The target is a bacterial protein containing a calcium/calmodulin-dependent protein kinase II association domain.

Target sequence: MSKRPEEILEAWVSAINSGDVDGVLAMYDEGSVLIPTFSNKMINTPALLREYFEKLAARERLSVSLHRKKVIVQHIRGEVYSMSGLYCWQFDVDDELLSFEARFSYVVDMALPAPILHHHSSQIPRML

Starting minibinder sequence: SAERLRELAEYVRRKQEFQQELAFLVFDEGSDEEIRALLREYREFMAEMNSKFSQEEYDRFMNRYLFGSDDFD

Predicted starting complex, target first:
Amino acid sequence: MSKRPEEILEAWVSAINSGDVDGVLAMYDEGSVLIPTFSNKMINTPALLREYFEKLAARERLSVSLHRKKVIVQHIRGEVYSMSGLYCWQFDVDDELLSFEARFSYVVDMALPAPILHHHSSQIPRML
Amino acid sequence: SAERLRELAEYVRRKQEFQQELAFLVFDEGSDEEIRALLREYREFMAEMNSKFSQEEYDRFMNRYLFGSDDFD
Repeated sequence: MSKRPEEILEAWVSAINSGDVDGVLAMYDEGSVLIPTFSNKMINTPALLREYFEKLAARERLSVSLHRKKVIVQHIRGEVYSMSGLYCWQFDVDDELLSFEARFSYVVDMALPAPILHHHSSQIPRML
Repeated sequence: SAERLRELAEYVRRKQEFQQELAFLVFDEGSDEEIRALLREYREFMAEMNSKFSQEEYDRFMNRYLFGSDDFD
């Protein structure tokens, strides 16, 4: 049986939560684009990707919690899928635990050894 | 009440603004002084918010407007 794209998302969450920067980076294609939760910069090179995830992994009490029941998987074509949903980031700033609900989308190609082609993550829009 | 919900929504919006700015300073090389000054303001704000609303009220509000239910998964 072919791997399910949700397994990539679960592996990504696990790598983030263990602080495994090399494991996280290994999931991103060399040509991938990340639109990150916590920076105004578009991240479109391996060097920028490493810089971002190293800063993130350096945060005390870093975690990401996936809202699994909210994940929507779409089969695009061939081995290409999109995954959309919500997760909650947490980490310390000067001993204060901050919490960020964010919306994500990934595009993955399950035929690639590093399947993430695109990752967009943004905090939930302002409520009225 | 509608008034209480409107007030809570305002506090949630302000909380999100504080947290977003704090995160951007941390990731986009804000100075330690800038981060600590903003964090001091955030702590004062959170003390005020927590005096007016319980964690349960906050969680229920966030679930309703983020997910359309009180269910987190």

All structures and binding changes here are computed predictions, not laboratory measurements.

Q: Is D28N predicted to be neutral for binding?

A: Yes, about neutral. In the loop after the binder's first helix, aspartate hydrogen-bonds to target S39, whereas asparagine bonds to the backbone of target F38 and N40. Binder E29 loses its salt bridge to target K55. The changes may balance out, and the starting sequence remains the working design.

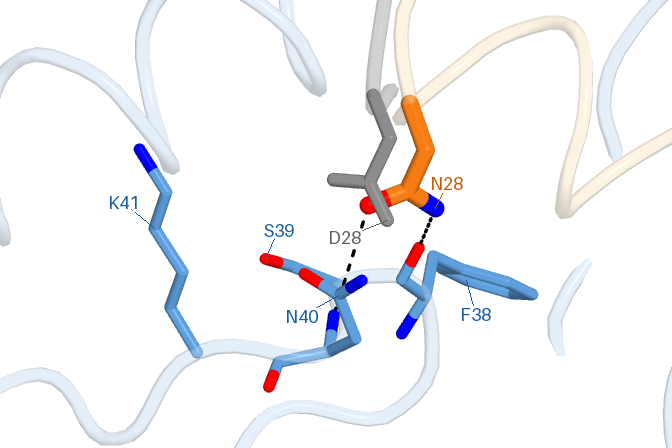
D28N beside target F38, S39, N40 and K41, with the old side chain gray, the new one orange and target residues blue. The close-ups each come from a single predicted structure, whose polar contacts are dashed; the text counts only contacts that most of the models share.

Q: Assume V26I/L39F/L66Y is introduced. Is binding predicted to drop?

A: Yes, it drops. In the first helix, I26 keeps valine's contacts with target R59 and V93. In the second, F39 reaches beyond target D94 and E96 to V93 and L98, while binder Q19 and L22 lose L98. In the third, Y66 keeps target I124 but loses E101. The larger side chains may crowd the interface, though none can be blamed individually.

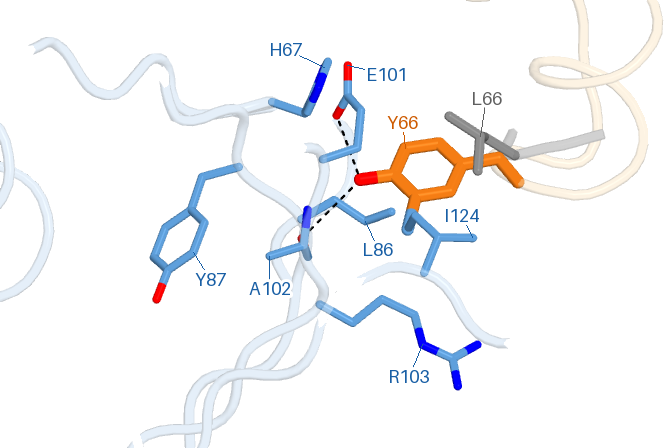
L66Y with target H67, L86, E101, I124 and their neighbors.

Q: Does Q19E/D32E/Y42F compromise predicted recognition of the target?

A: Yes, it does. In the first helix, E19 keeps target F100 but loses L98, which F42 in the second helix now only grazes. Position 32 has no lasting target contact with either residue. Poorer coverage of hydrophobic L98 is a plausible cause, but the mutations are not tested separately.

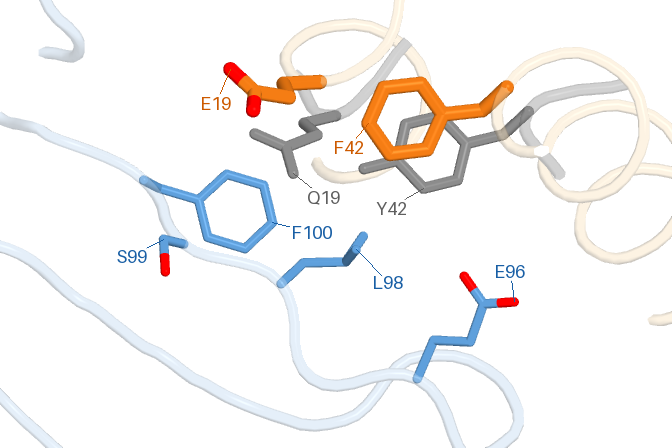
Q19E and Y42F with target E96, L98, S99 and F100.

Q: Is E17D a neutral change as far as predicted binding goes?

A: Yes, essentially. This first-helix glutamate hardly reaches target R126, while aspartate forms a salt bridge with it. Losses elsewhere, including binder E29's bridge to target K55, may cancel the benefit. The working design is unchanged.

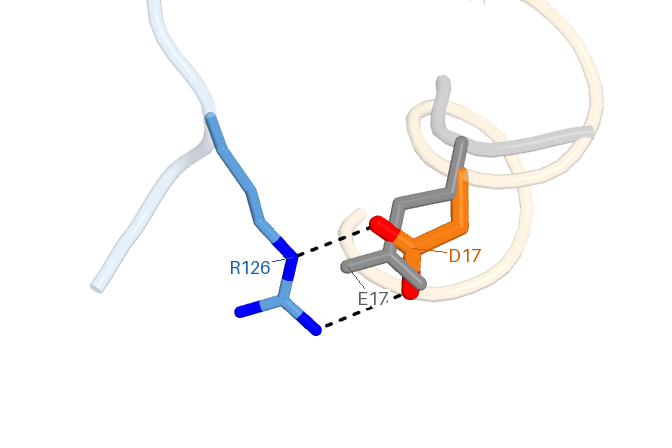
E17D beside target R126.

Q: Assume M62K is introduced. Is binding predicted to fall?

A: No, it stays about level. Methionine in the third helix rests against target M127, while lysine forms a salt bridge with target E101 instead. A charge pair seems to substitute evenly for a hydrophobic contact, and the mutation is not kept.

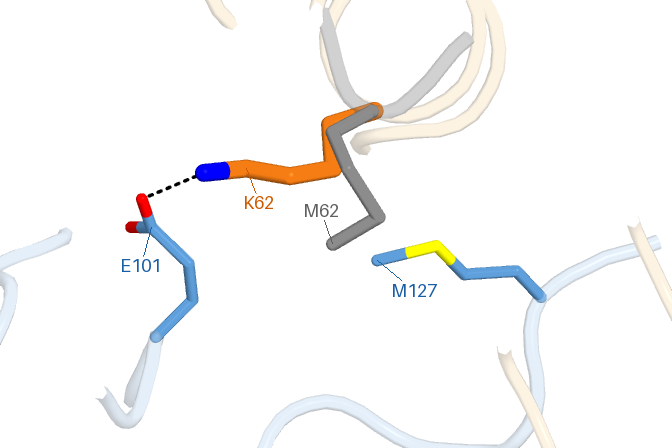
M62K with target E101 and M127.

Q: Is F27I/L39V/R43V expected to compromise recognition?

A: Yes, severely. At the end of the first helix, F27 sits among target F38, Y52, K55, L56 and F91. Isoleucine gains R59 but loses F91 and K55, including a backbone hydrogen bond. V39 adds target V93, while V43, also in the second helix, gives up arginine's salt bridges to target D94 and E96. Losing the aromatic ring or the positive charge could each be costly, and this candidate cannot separate them.

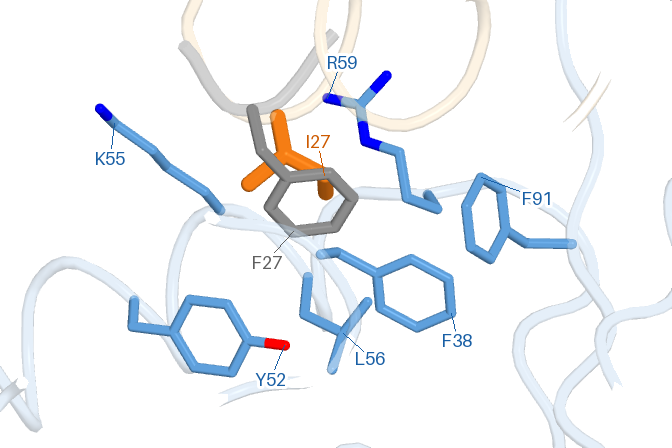
F27I among target F38, Y52, K55, L56, R59 and F91.

Q: Is A9I neutral for predicted binding?

A: Yes, roughly. Early in the first helix, both residues touch target L128, the last in its chain. Extra hydrophobic bulk finds no new partner, and some third-helix contacts slip away. The working design keeps alanine.

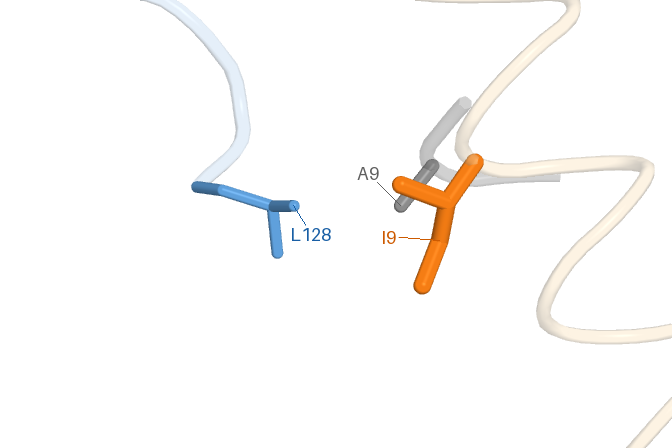
A9I beside target L128.

Q: Suppose D71Y is introduced. Is binding predicted to drop?

A: No, it holds about steady. Position 71 lies in the binder's tail, where neither residue makes lasting contact with the target. That probably explains why so large a chemical change matters so little.

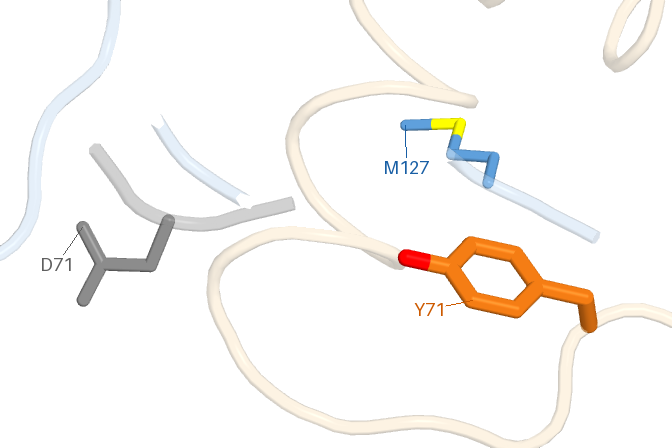
D71Y with target M127, the old binder laid onto the new pose.

Q: Does D28E/R43I/D73Y compromise predicted recognition?

A: Yes, recognition suffers. E28 loses the hydrogen bond to target S39. I43 still touches target E96, but cannot form salt bridges or arginine's bond to the D94 backbone. At the binder's tip, Y73 keeps target H67 but loses a bond to the R68 backbone. Each mutation removes polar contacts, so the cost may be shared.

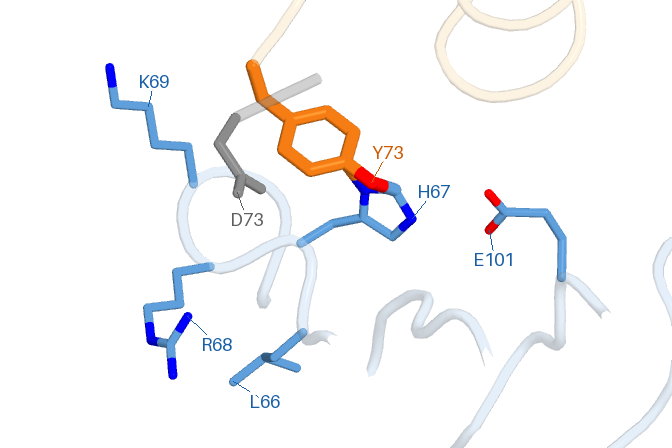
D73Y with target L66, H67, R68, K69 and E101.

Q: Is A9L predicted to be a neutral change?

A: Yes, near enough. Leucine contacts target M127 in place of L128, and binder F67 and F72 pick up contacts elsewhere. As with isoleucine, position 9 seems to tolerate bulk without rewarding it.

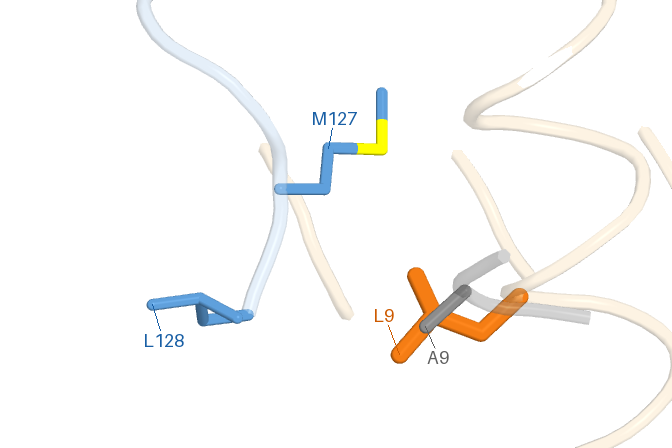
A9L with target M127 and L128.

Q: Assume I35A/L66P/D73E is introduced. Is binding predicted to drop?

A: Yes, sharply, and the binder can no longer be placed reliably. In the working design, I35 of the second helix grazes target V93, L66 lies against target E101 and I124, and D73 meets target H67 and R68. Proline could disrupt the third helix, but no new contacts can be trusted and its role is not isolated.

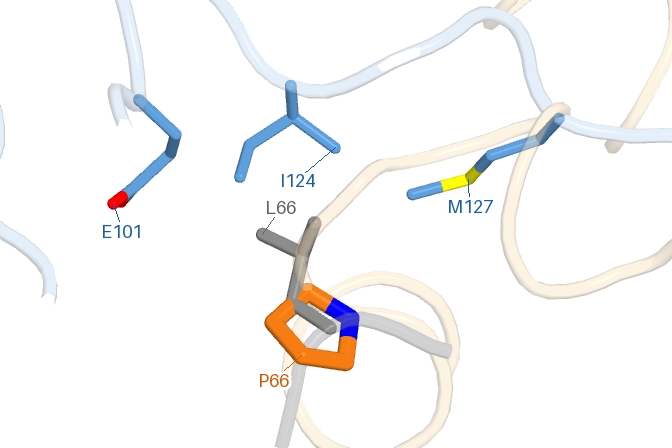
L66P with target E101, I124 and M127, the variant laid onto the earlier design's pose.

Q: Is L22Y/L39Y/R43I expected to compromise recognition?

A: Yes, badly, again leaving no dependable model of the complex. Originally, L22 in the first helix contacts target L98, while L39 and R43 face target D94 and E96. Adding large rings and removing a positive charge might spoil both shape and charge matching along this stretch.

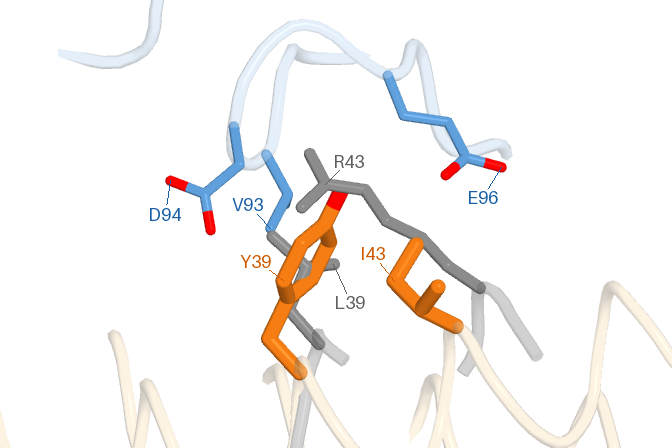
L39Y and R43I with target V93, D94 and E96.

Q: Is L39Y by itself neutral for predicted binding?

A: No, it is strongly detrimental. With tyrosine replacing the leucine beside target D94 and E96, the binder's placement becomes uncertain. There may be too little room for the ring. This mutation alone could account for the previous result, which therefore says little about L22Y or R43I.

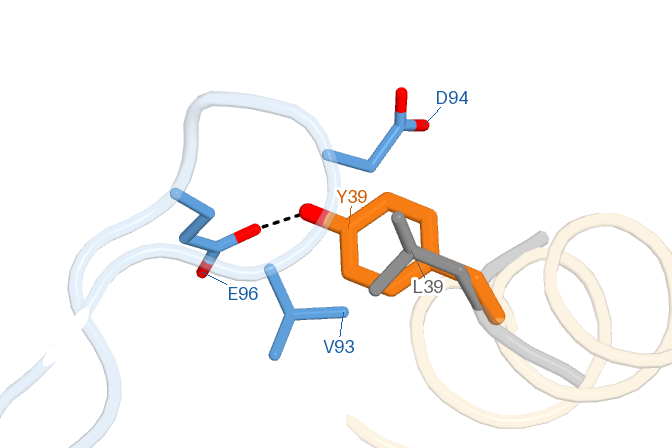
L39Y with target V93, D94 and E96.

Q: Assume A23M is introduced. Is binding predicted to fall?

A: Yes, it falls. Both residues contact target F38 and F100 from the first helix. With methionine, however, binder Q19 and L22 lose target L98, and binder F27 loses target Y52. Alanine probably lets the helix lie close to these aromatic rings, while a longer side chain props it away.

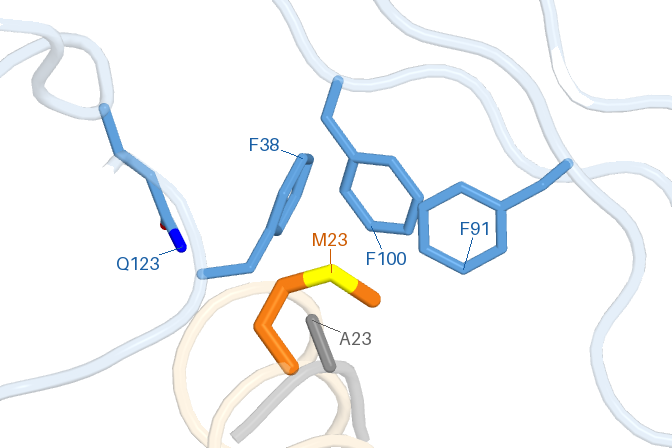
A23M with target F38, F91, F100 and Q123.

Q: Does L22F compromise predicted recognition?

A: No, it is largely unaffected. Phenylalanine keeps leucine's contact with target L98 and adds F100, but binder Q19 loses L98 and binder A23 loses F100. The ring appears to take over its neighbors' contacts for no net gain, and leucine stays.

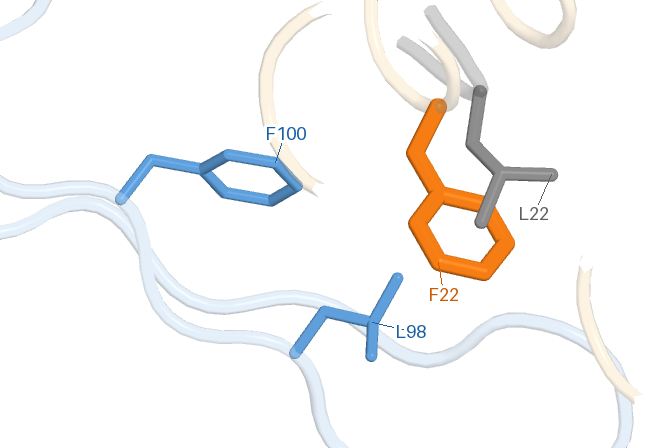
L22F with target L98 and F100.

Q: Is L39A a neutral change as far as predicted binding goes?

A: No, it is beneficial. Alanine keeps the contact with target D94 and gives up E96. Meanwhile, binder L22 reaches target V93, and binder Q19 hydrogen-bonds to the target's S99 backbone. Trimming a hydrophobic side chain beside acidic residues may let the helices settle better, which fits the poor results of candidates carrying larger residues here. L39A enters the working design.

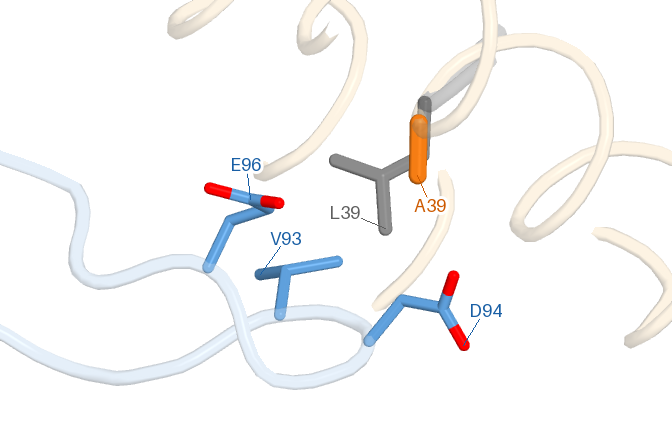
L39A with target V93, D94 and E96.

Q: Suppose D28N is added to this working design. Is binding predicted to drop?

A: No, it stays about level. Aspartate now only brushes target S39 and N40, while asparagine again bonds to the backbone of target F38 and N40. Binder F27 and E29 lose their polar links to target K55, perhaps offsetting the gain. The mutation is not kept.

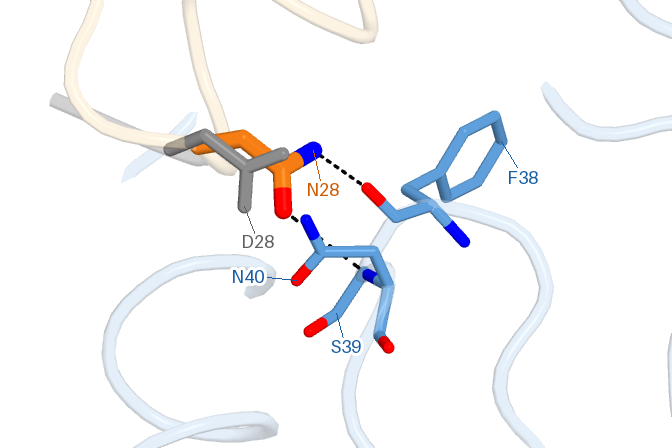
D28N with target F38, S39 and N40.

Q: Is Q20R expected to compromise recognition?

A: No, it changes little. Glutamine in the first helix lies against target Q123, whereas arginine only skims target F100, Q123 and I124, with no steady hydrogen bond. Binder Y65 gains contacts with the end of the target chain as binder F61 loses one. The working design still carries only L39A.

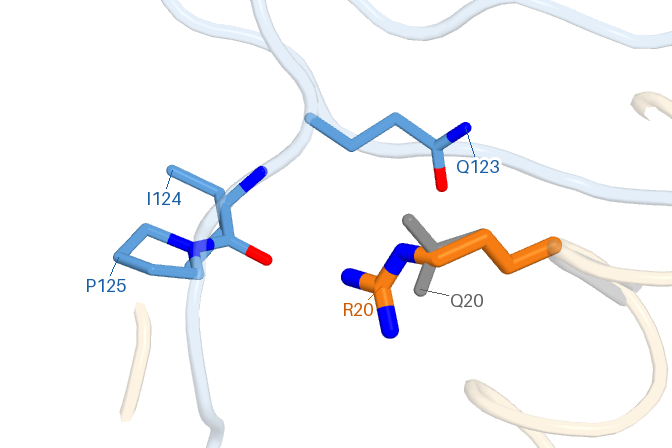
Q20R with target Q123, I124 and P125.

Q: Is Q20R/D28N/M62K neutral for predicted binding?

A: No, it is beneficial. R20 now hydrogen-bonds to target Q123 and the backbone of I124 and P125. N28 bonds to the backbone of target F38 and N40, again with the loss of polar links to K55. K62 rests against target M127, as methionine does, without its earlier salt bridge. Each mutation is about neutral alone, with M62K tested only on the starting sequence, so the gain may depend on their combination. All three join the working design.

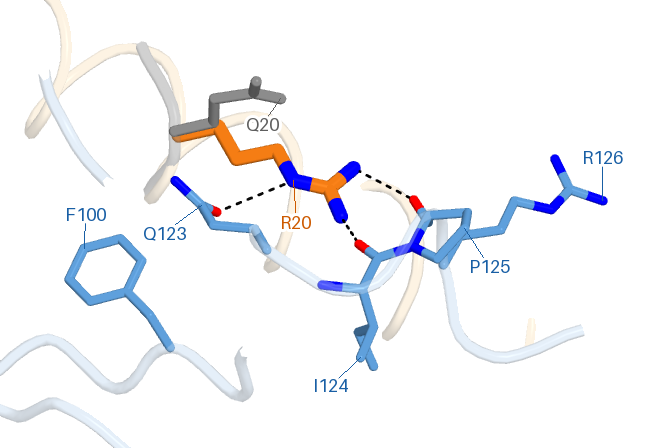
Q20R with target F100, Q123, I124, P125 and R126.

The best design overall carries Q20R/D28N/L39A/M62K. It is predicted to bind far better than the start, with a confidently modelled interface.

Final sequence: SAERLRELAEYVRRKQEFQRELAFLVFNEGSDEEIRALAREYREFMAEMNSKFSQEEYDRFKNRYLFGSDDFD

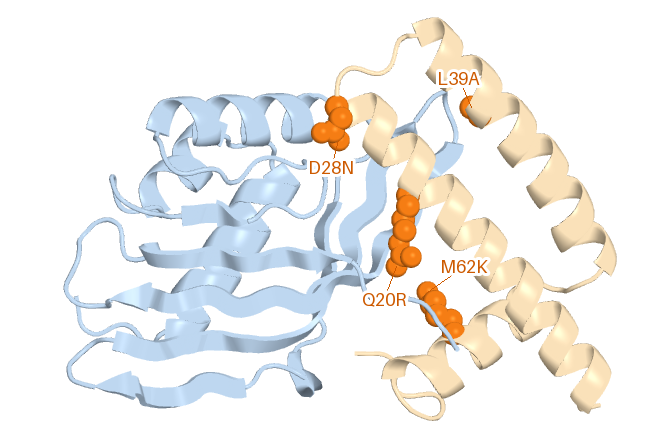
The final complex, with the target pale blue, the binder pale orange and side chains that differ from the start as orange spheres.

The predictions favor a binder whose first helix lies close against the target's hydrophobic surface. That means a small residue at 23 against target F38 and F100, and hydrophobic residues at 22 and 26 near target L98 and V93. Binder Q19 and Y42 help cover target L98, and F27 sits among target F38, Y52, L56 and F91. In the second helix, the predictions favor alanine at 39 and a positive arginine at 43 facing target D94 and E96. The evidence for Q19, F27, Y42 and R43 comes only from contacts and combined mutations.

Around this core, hydrogen-bond donors at 20 and 28 suit the target's backbone at I124–P125 and at F38 and N40, although their predicted benefit appears only together with M62K. Binder V12, F61, K62, Y65 and L66 supply nonpolar surface for target M127 and L128. Positions 9, 17 and 71 tolerate the changes tried but gain nothing from them.

The clearest things to avoid are tyrosine at 39 and methionine at 23. Proline at 66 and loss of the ring at 27 or the charge at 43 are also suspect. Here, a larger side chain or a new salt bridge does not by itself mean stronger predicted binding.